Designing a minibinder against a Sphingomonadales core-binding domain protein

The target, a core-binding (CB) domain-containing protein from Sphingomonadales: MLTDKAIRAAKAAETDYKLSDSGGLYLFVTTKGHKSWRLKYRFDGKEKRLVFGAYPDISLVDARSLRDDARKLLREGRDPSVEARKRKLANVARHRHTFEKVARDWYAEQLARWKPVHASDVITSLERDLFPTLGALPITDIDKPILLAALKTVQSRGVARRSR

The starting binder, 78 residues long: MSREDEREFVSLIYTLLYAARYSPSPEAILRNPRARSQLAEYLRRRPDEVDAVYELIEDFFKRPSPEFDAFVEQFRPR

Co-folded model of the target and the binder:
């Protein structure tokens, strides 16, 4: 089994090489000295490899946790590489539905119902008060602490304006 | 989250933004007919979210309001 000391001591060599841990987890060391965590496994009779990511961004402890997660998927009959790709694609789709994207669509849908002054106030308020803190966030990631922080920031500015 | 749910979430957040700009208390929502109507419609359609929305507003203002409590109570499921 690997230790943190052994990983830090691993140096580039004339050829790429591996340092094995257990359960199919290994550290891949390139001739340039780059270190990456990988999992060797079998699925549907084929030998496959999954790259988790770079050391030290991913620690030994984290790499072992990722291995255990992947091996659980294997016990369930699921391919860890397919599941990782599904997760990446879902994450990309979630980022397309940011608060700003949804709010601008909502605004466009409401325009016909609003007087011009109200419509102008709505979009100005969104752009000034909400988009700086919330706009880039996927709408499903906006939780209570994030909302409270954004609204308190607006409340501070509103009080200052009123006191003039 | 469905397209309609997203739209209604934005509408709720804008309603709360409006109240935050003009008052330190939740009664500001009730005094504005547009804000009151938008909040009422949101809660009527989502009785399972009434407590969560109430807690958000209570935590934001940190001030009990019997008027606001009575307003929200009408949307709680029995």
């Amino acid at each position: 089994m690997l230790t943190d000391k052994a990983i830090r001591a691993a140096k580039a060599a004339e050829t790429d090489y591996k340092l094995s841990d257990s359960g199919g987890l290994y550290l891949f060391v390139t001739t340039k000295g780059h270190k990456s965590w990988r999992l060797k496994y079998r699925f549907d009779g084929k030998e496959k490899r999954l790259v988790f990511g770079a050391y030290p961004d991913i620690s030994l402890v984290d790499a072992r946790s990722l291995r255990d997660d992947a091996r659980k998927l294997l016990r369930e009959g699921r391919d860890p590489s397919v599941e990782a790709r599904k997760r990446k694609l879902a994450n990309v789709a979630r980022h397309r539905h940011t608060f700003e994207k949804v709010a601008r669509d909502w605004y466009a849908e409401q325009l016909a119902r609003w007087k011009p002054v109200h419509a102008s106030d709505v979009i100005t308020s969104l752009e000034r008060d909400l988009f700086p803190t919330l706009g880039a966030l996927p709408i499903t990631d906006i939780d209570k602490p994030i909302l409270l922080a954004a609204l308190k920031t607006v409340q501070s500015r509103g009080v200052a304006r009123r006191s003039r | 989250m469905s397209r309609e749910d997203e739209r209604e979430f934005v509408s709720l957040i804008y309603t709360l933004l409006y109240a935050a700009r003009y008052s330190p208390s939740p009664e500001a929502i009730l005094r504005n007919p547009r804000a009151r109507s938008q909040l009422a419609e949101y809660l009527r359609r989502r009785p399972d979210e009434v407590d969560a929305v109430y807690e958000l507003i209570e935590d934001f203002f940190k001030r009990p309001s019997p008027e606001f409590d009575a307003f929200v109570e009408q949307f709680r499921p029995r």

The site was largely helical. Binder helix 1 lay along a hydrophobic surface formed by target F99, V102, A103, W106, L130, I139 and L147, bordered by charged residues such as E109, R128 and D129. Binder helix 4 met the target helix running from K144 to Q155, and helix 3 reached target H118. Below, residues numbered 97 or higher belong to the target and all lower numbers to the binder.

All structures and binding outcomes here were computed, and none was checked by experiment. Each trial altered the incumbent, the best design so far, and its substitutions were carried forward only if the variant was predicted to bind better.

Trial 1. V10A sent computed binding sharply down. V10, on helix 1, had sat among target F99, V102, A103 and W106, and the alanine variant could not be placed reliably on the target. Alanine has two fewer methyl groups than valine, so this particular design may have depended on that hydrophobic bulk to hold its position.

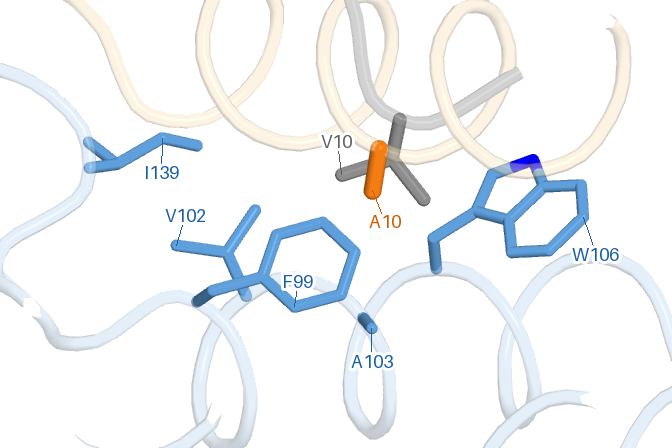
V10A beside target F99, V102, A103, W106 and I139, with the old side chain gray, the new one orange and target residues blue. Only one of the repeated predictions is pictured each time, with dashes for its possible hydrogen bonds; the description keeps to bonds found in a majority of the models.

Trial 2. R3L/L56H was predicted to be very damaging. R3 had formed a salt bridge with target E109, while L56 on helix 4 had rested against K144, L147 and L148. No dependable model of the new complex emerged. Leucine cannot pair with a glutamate, and histidine brings a polar ring to a mostly nonpolar contact, so either substitution could have been responsible.

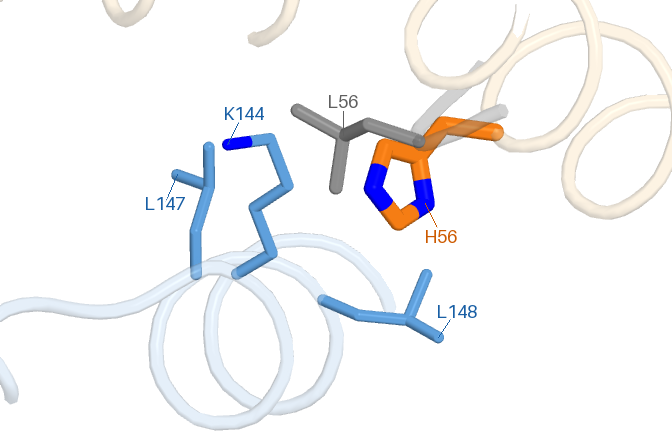
L56H with target K144, L147 and L148.

Trial 3. E6Y/F61L underperformed badly in silico. E6 had hydrogen-bonded to target H97 and lain against V102 and I139, whereas F61 on helix 4 only grazed Q155. The variant's position on the target was uncertain. Replacing a well-connected glutamate with a large ring seemed the likelier cause, but the substitutions were not separated.

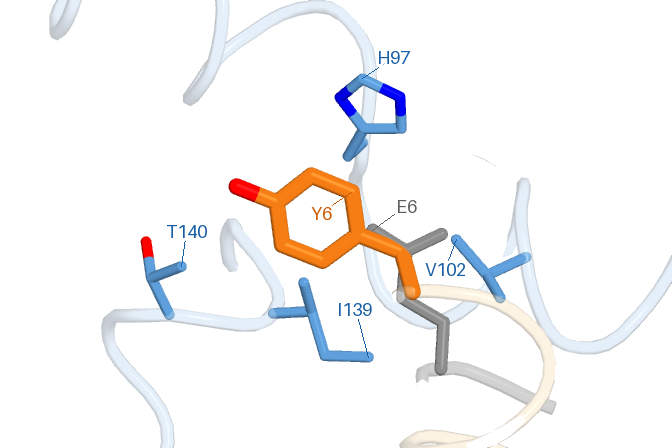
E6Y with target H97, V102, I139 and T140.

Trial 4. F61M was predicted to be tolerated, with no real gain, and the starting design remained the incumbent. Methionine brushed target Q155 as lightly as phenylalanine had, and elsewhere R21 gained a salt bridge with D129. The aromatic ring was apparently unnecessary at this peripheral position.

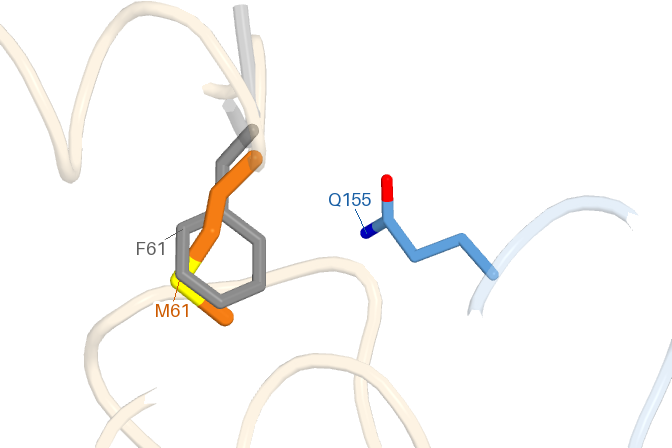
F61M near target Q155, with the old binder laid onto the new pose.

Trial 5. With V10I/S11Q, computed binding stayed about level. Isoleucine kept valine's contacts with target F99, V102, A103 and W106 and also reached I139, as did M1. Glutamine lay against W106 just as serine had. The surface evidently had room for a slightly larger branched residue at position 10, though the added contact brought the pair no advantage.

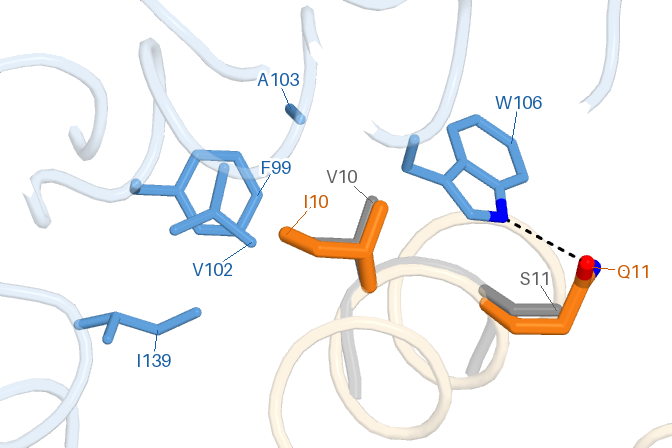
V10I/S11Q with target F99, V102, A103, W106 and I139.

Trial 6. F9R/R34Y/L56I was predicted to bind better and became the incumbent. F9 had touched target I139, I142 and L147; arginine kept I139 and hydrogen-bonded to the backbone of I142. On helix 3, tyrosine took over arginine's contact with H118. I56 met only K144, where leucine had also reached L147 and L148. Meanwhile R21 exchanged its hydrogen bond to S125 for a salt bridge with D129. The new polar bonds may have helped, as may removing a positive charge near the target's basic R113 and K115, but no single substitution could be credited.

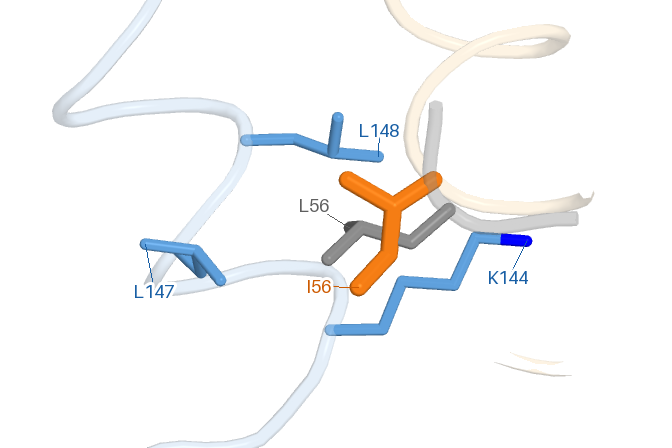
L56I with target K144, L147 and L148.

Trial 7. R7V/R9I/R21Y made computed binding drop steeply, and the complex could no longer be modelled with confidence. R7 had lain on target W106 and paired with E109. R9 had touched I139 and bonded to the I142 backbone. R21 had met V154 and paired with D129, despite the like charges of R128 and R161 nearby. The replacements could supply neither salt bridge, which was a plausible cause, though the individual effects were unknown.

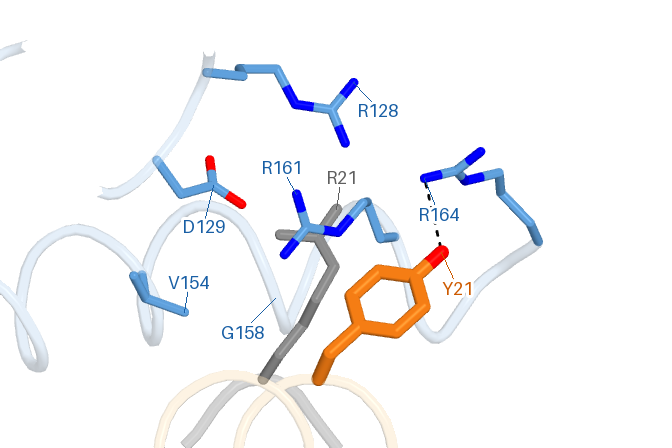
R21Y with target R128, D129, V154, G158, R161 and R164.

Trial 8. K62G outperformed the incumbent in silico and replaced it. Neither lysine nor glycine made a lasting target contact from this loop position. Elsewhere, Y34 gained contact with target W114 and a hydrogen bond to the K115 backbone, while R3 lost its salt bridge with E109 and D59 left L148. The effect was probably indirect. Glycine may have relaxed the loop, and it removed a charge that had lain near target K152 in the starting design.

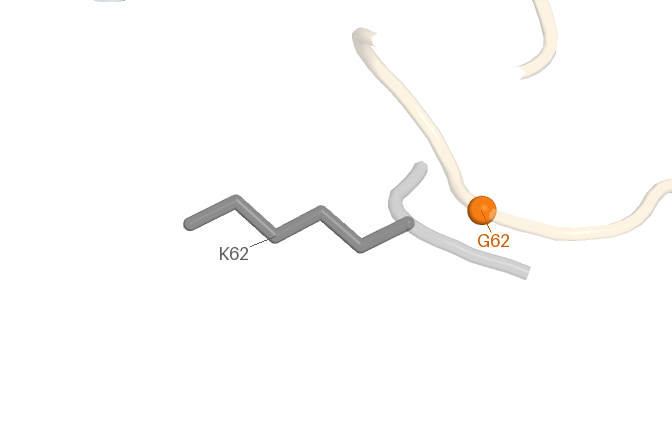
K62G, with the old binder laid onto the new pose and no target residue close enough to be drawn.

Trial 9. E41R was predicted to bind worse. Position 41 on helix 3 had no consistent target contact with either side chain, yet Y34 on the same helix lost both its hydrogen bond to the K115 backbone and its contact with H118. Reversing the charge may have shifted the helix, although the contacts did not show how.

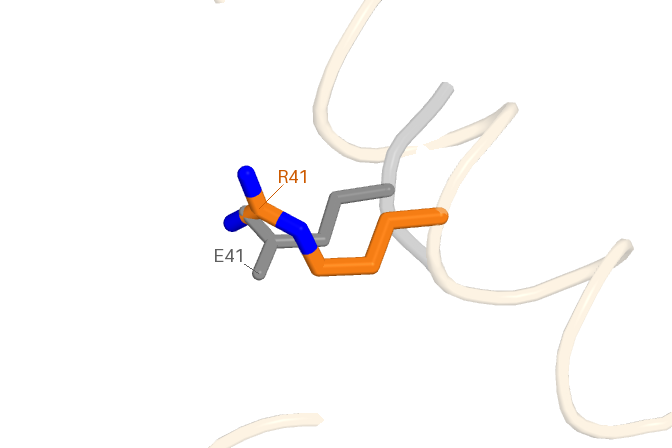
E41R, with no target residue close enough to be drawn.

Trial 10. V10A, now made in the incumbent from trial 8, left computed binding essentially unchanged and was not kept. Alanine held on to target V102 and A103 but lost F99 and W106. Along the same helix, R7 picked up D105, I13 reached I142 and Y14 reached L126. These contacts, or the substitutions accepted since trial 1, may have compensated. A substitution's predicted cost depended on the design that carried it.

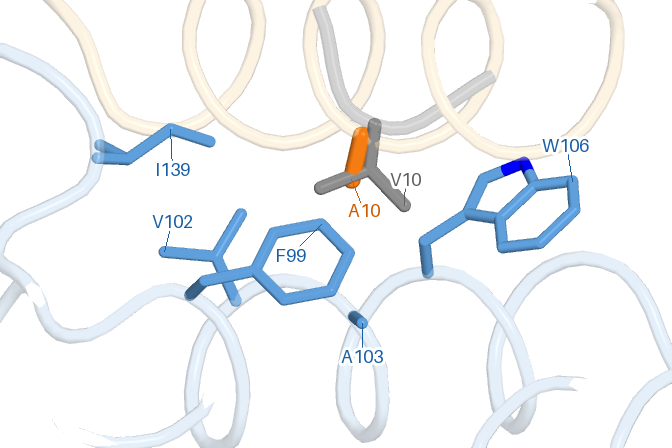
V10A with target F99, V102, A103, W106 and I139.

Trial 11. A20F/P24V/D59W was predicted to bind far worse. Phenylalanine touched target L151 as alanine had. In the following loop, proline had skimmed Q155 and R162, and valine skimmed only R162. On helix 4, tryptophan gave up aspartate's salt bridge with K144 and leaned on L148 and K152 instead. L16 also lost L151, and Y34 lost W114 and its bond to K115. The large rings may have pushed the binder out of position, but the lost ion pair and proline were also possible causes.

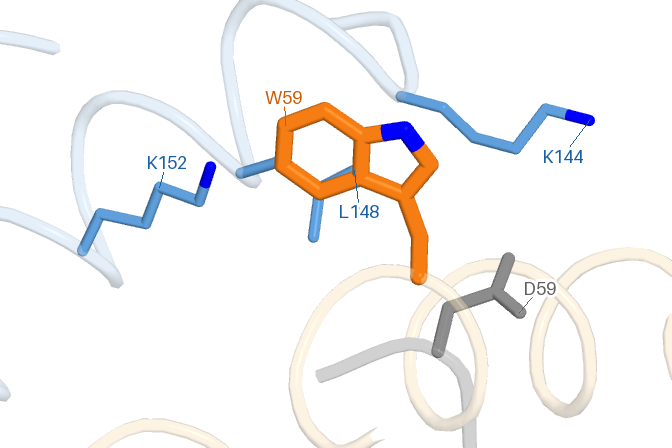
D59W with target K144, L148 and K152.

Trial 12. S23G raised computed binding, giving a new incumbent. Serine, in the loop after helix 1, had made only glancing contact with target Q155 and R162, and glycine made none that persisted. The neighboring Y22 gained a hydrogen bond to D121, while R21 left V154. Glycine permits backbone angles that other residues disfavor, so it may have let the end of the helix settle more comfortably.

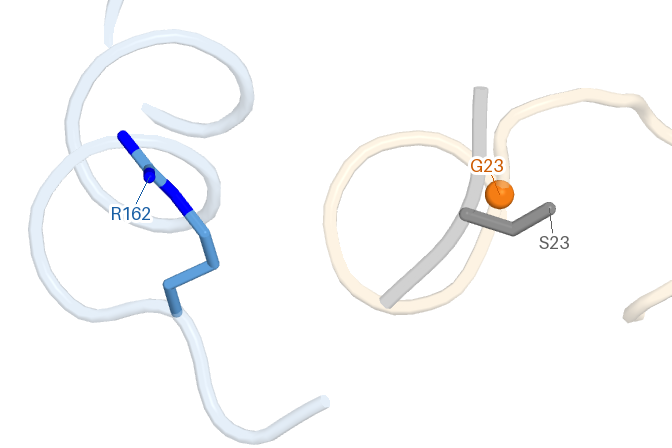
S23G near target R162.

Trial 13. S11A proved neutral in silico and was not carried forward. Alanine rested on target W106 like the serine before it. Elsewhere, R9 recovered its hydrogen bond to the I142 backbone, and L17 touched D129. Together with the glutamine of trial 5, this suggested that the serine hydroxyl mattered little.

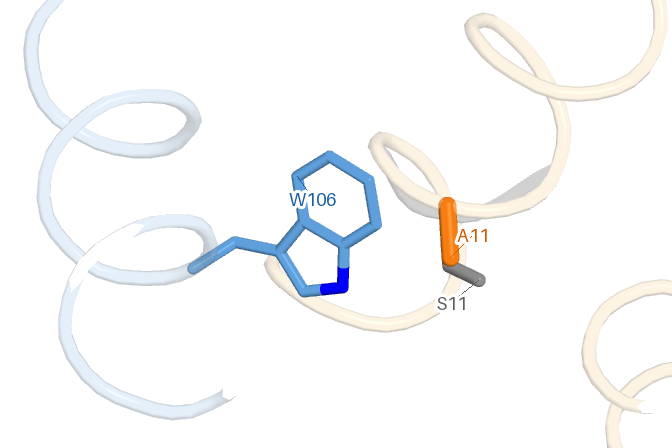
S11A against target W106.

Trial 14. R9Q/L16N/Y34F was predicted to be severely damaging, and no trustworthy binding arrangement was found. R9 had touched target I139, L16 had lain against L151, and Y34 had met W114 and H118 while bonding to the K115 backbone. Asparagine put a polar amide at a hydrophobic contact, and phenylalanine lacked tyrosine's hydrogen-bonding hydroxyl. Both were reasonable suspects, and R9Q could not be excluded.

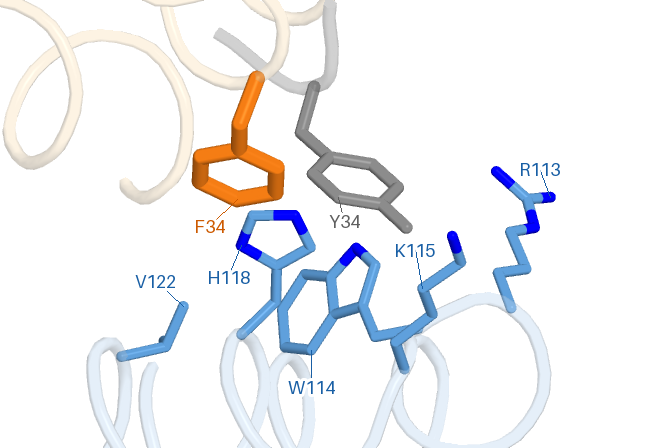
Y34F with target R113, W114, K115, H118 and V122.

Trial 15. L17A/D59E was predicted to be advantageous, and both substitutions entered the incumbent. L17 had touched target S125, L130 and V154, of which alanine kept only L130. Around it, I13 gained L130, A20 gained V154 and R21 gained R128, although Y22 lost its bond to D121. Glutamate preserved the salt bridge with K144 and, being a methylene longer, also reached L148. A smaller residue 17 may have let helix 1 sit closer, but the gain could equally have come from position 59.

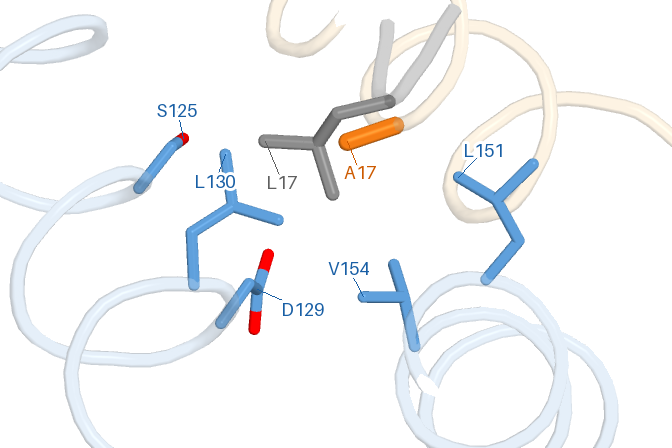
L17A with target S125, D129, L130, L151 and V154.

Trial 16. Computed binding went down with E6M/S11V/A17L. Methionine kept glutamate's contacts with target H97, V102 and I139 but lost the hydrogen bond to H97. Valine stayed on W106, and the restored leucine touched D129 and V154 as well as L130. I13 gained I142, but R7 no longer lay against E109, V10 left W106 and A20 left V154. This fitted the idea that bulk at position 17 displaced the helix, though the missing hydrogen bond or the branched valine might also have explained it.

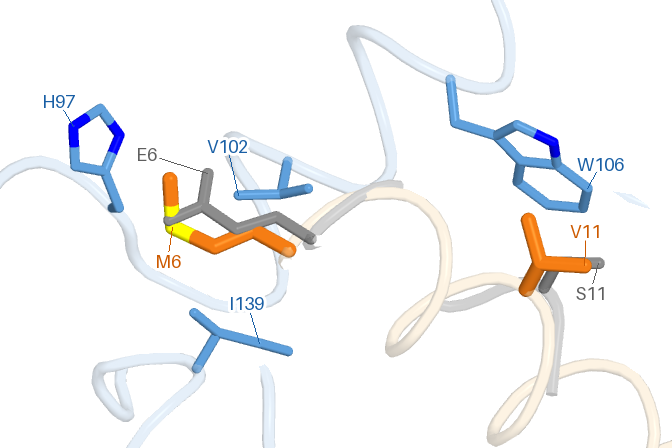
E6M/S11V with target H97, V102, W106 and I139.

Trial 17. R9T made no appreciable difference to predicted binding, so arginine stayed. Both side chains touched target I139, and arginine's bond to the I142 backbone was already absent in this incumbent. Neither length nor positive charge seemed necessary here, which made position 9 a less likely culprit in trials 7 and 14.

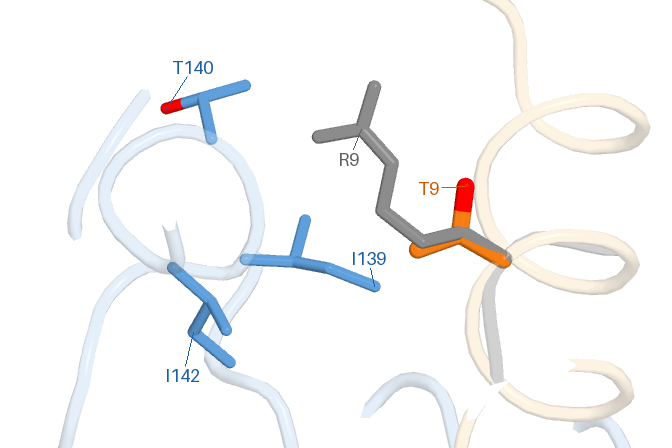
R9T with target I139, T140 and I142.

Trial 18. E4G performed on a par with the incumbent in silico and was not adopted. E4 had sat near the like charge of target E109, and glycine had no stable contact. R7 stopped lying against E109, and Y34 lost its bond to the K115 backbone. Any relief from repulsion may have been offset by these losses or by glycine's poor fit in a helix.

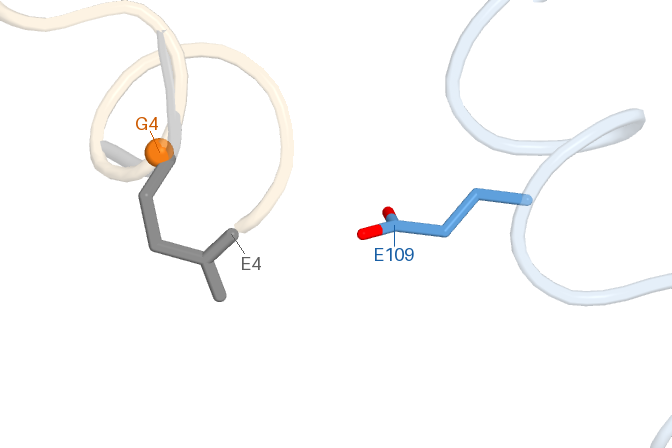
E4G near target E109.

The best design overall was the incumbent from trial 15, carrying F9R/L17A/S23G/R34Y/L56I/D59E/K62G. Its interface was modelled with confidence, and it was predicted to bind far better than the starting design.

Its sequence: MSREDERERVSLIYTLAYAARYGPSPEAILRNPYARSQLAEYLRRRPDEVDAVYEIIEEFFGRPSPEFDAFVEQFRPR

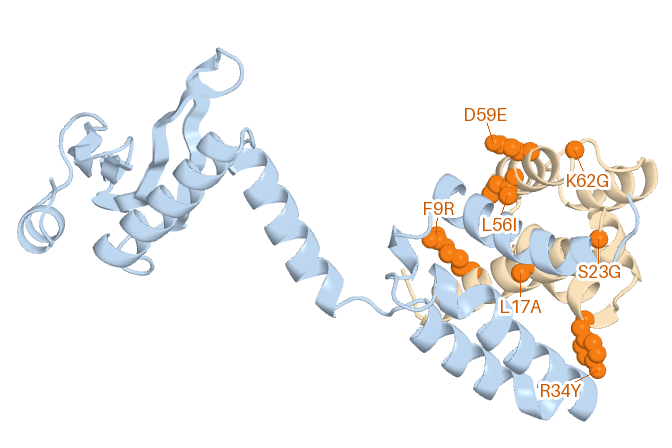
The whole final complex, with the target pale blue, the binder pale orange and the side chains that differ from the start as orange spheres.

The predictions favored a binder whose helix 1 laid nonpolar side chains along the target's hydrophobic surface: V10 on F99, V102, A103 and W106; I13 on F99, L130 and L147; Y14 on W106, V122 and L126; and L16 on L151. Alanines at 17 and 20 suited the approach to L130, L151 and V154. On helix 4, I56 and F60 covered the stretch from K144 to Q155. Several of these residues, including I13, Y14 and F60, were never varied, so their roles were inferred from contacts alone.

Around this core, the favored design matched the target's polar groups, with E6 bonded to H97, R7 paired with E109, R21 with D129 and E59 with K144. Tyrosine at 34 offered a ring to W114 and H118 and a hydrogen bond to the K115 backbone. Glycine at loop positions 23 and 62 gave the only predicted gains traceable to single substitutions, neither through a direct contact. Positions 4, 9, 11 and 61 accepted some variation.

The predictions argued against arginine at 41 and against shrinking V10 in the starting design. Less certainly, because the substitutions came in groups, they also disfavored polar residues at 16 and 56, bulky ones at 17, 20 and 59, and replacements that removed the polar bonds made by residues 6, 7, 21, 34 and 59.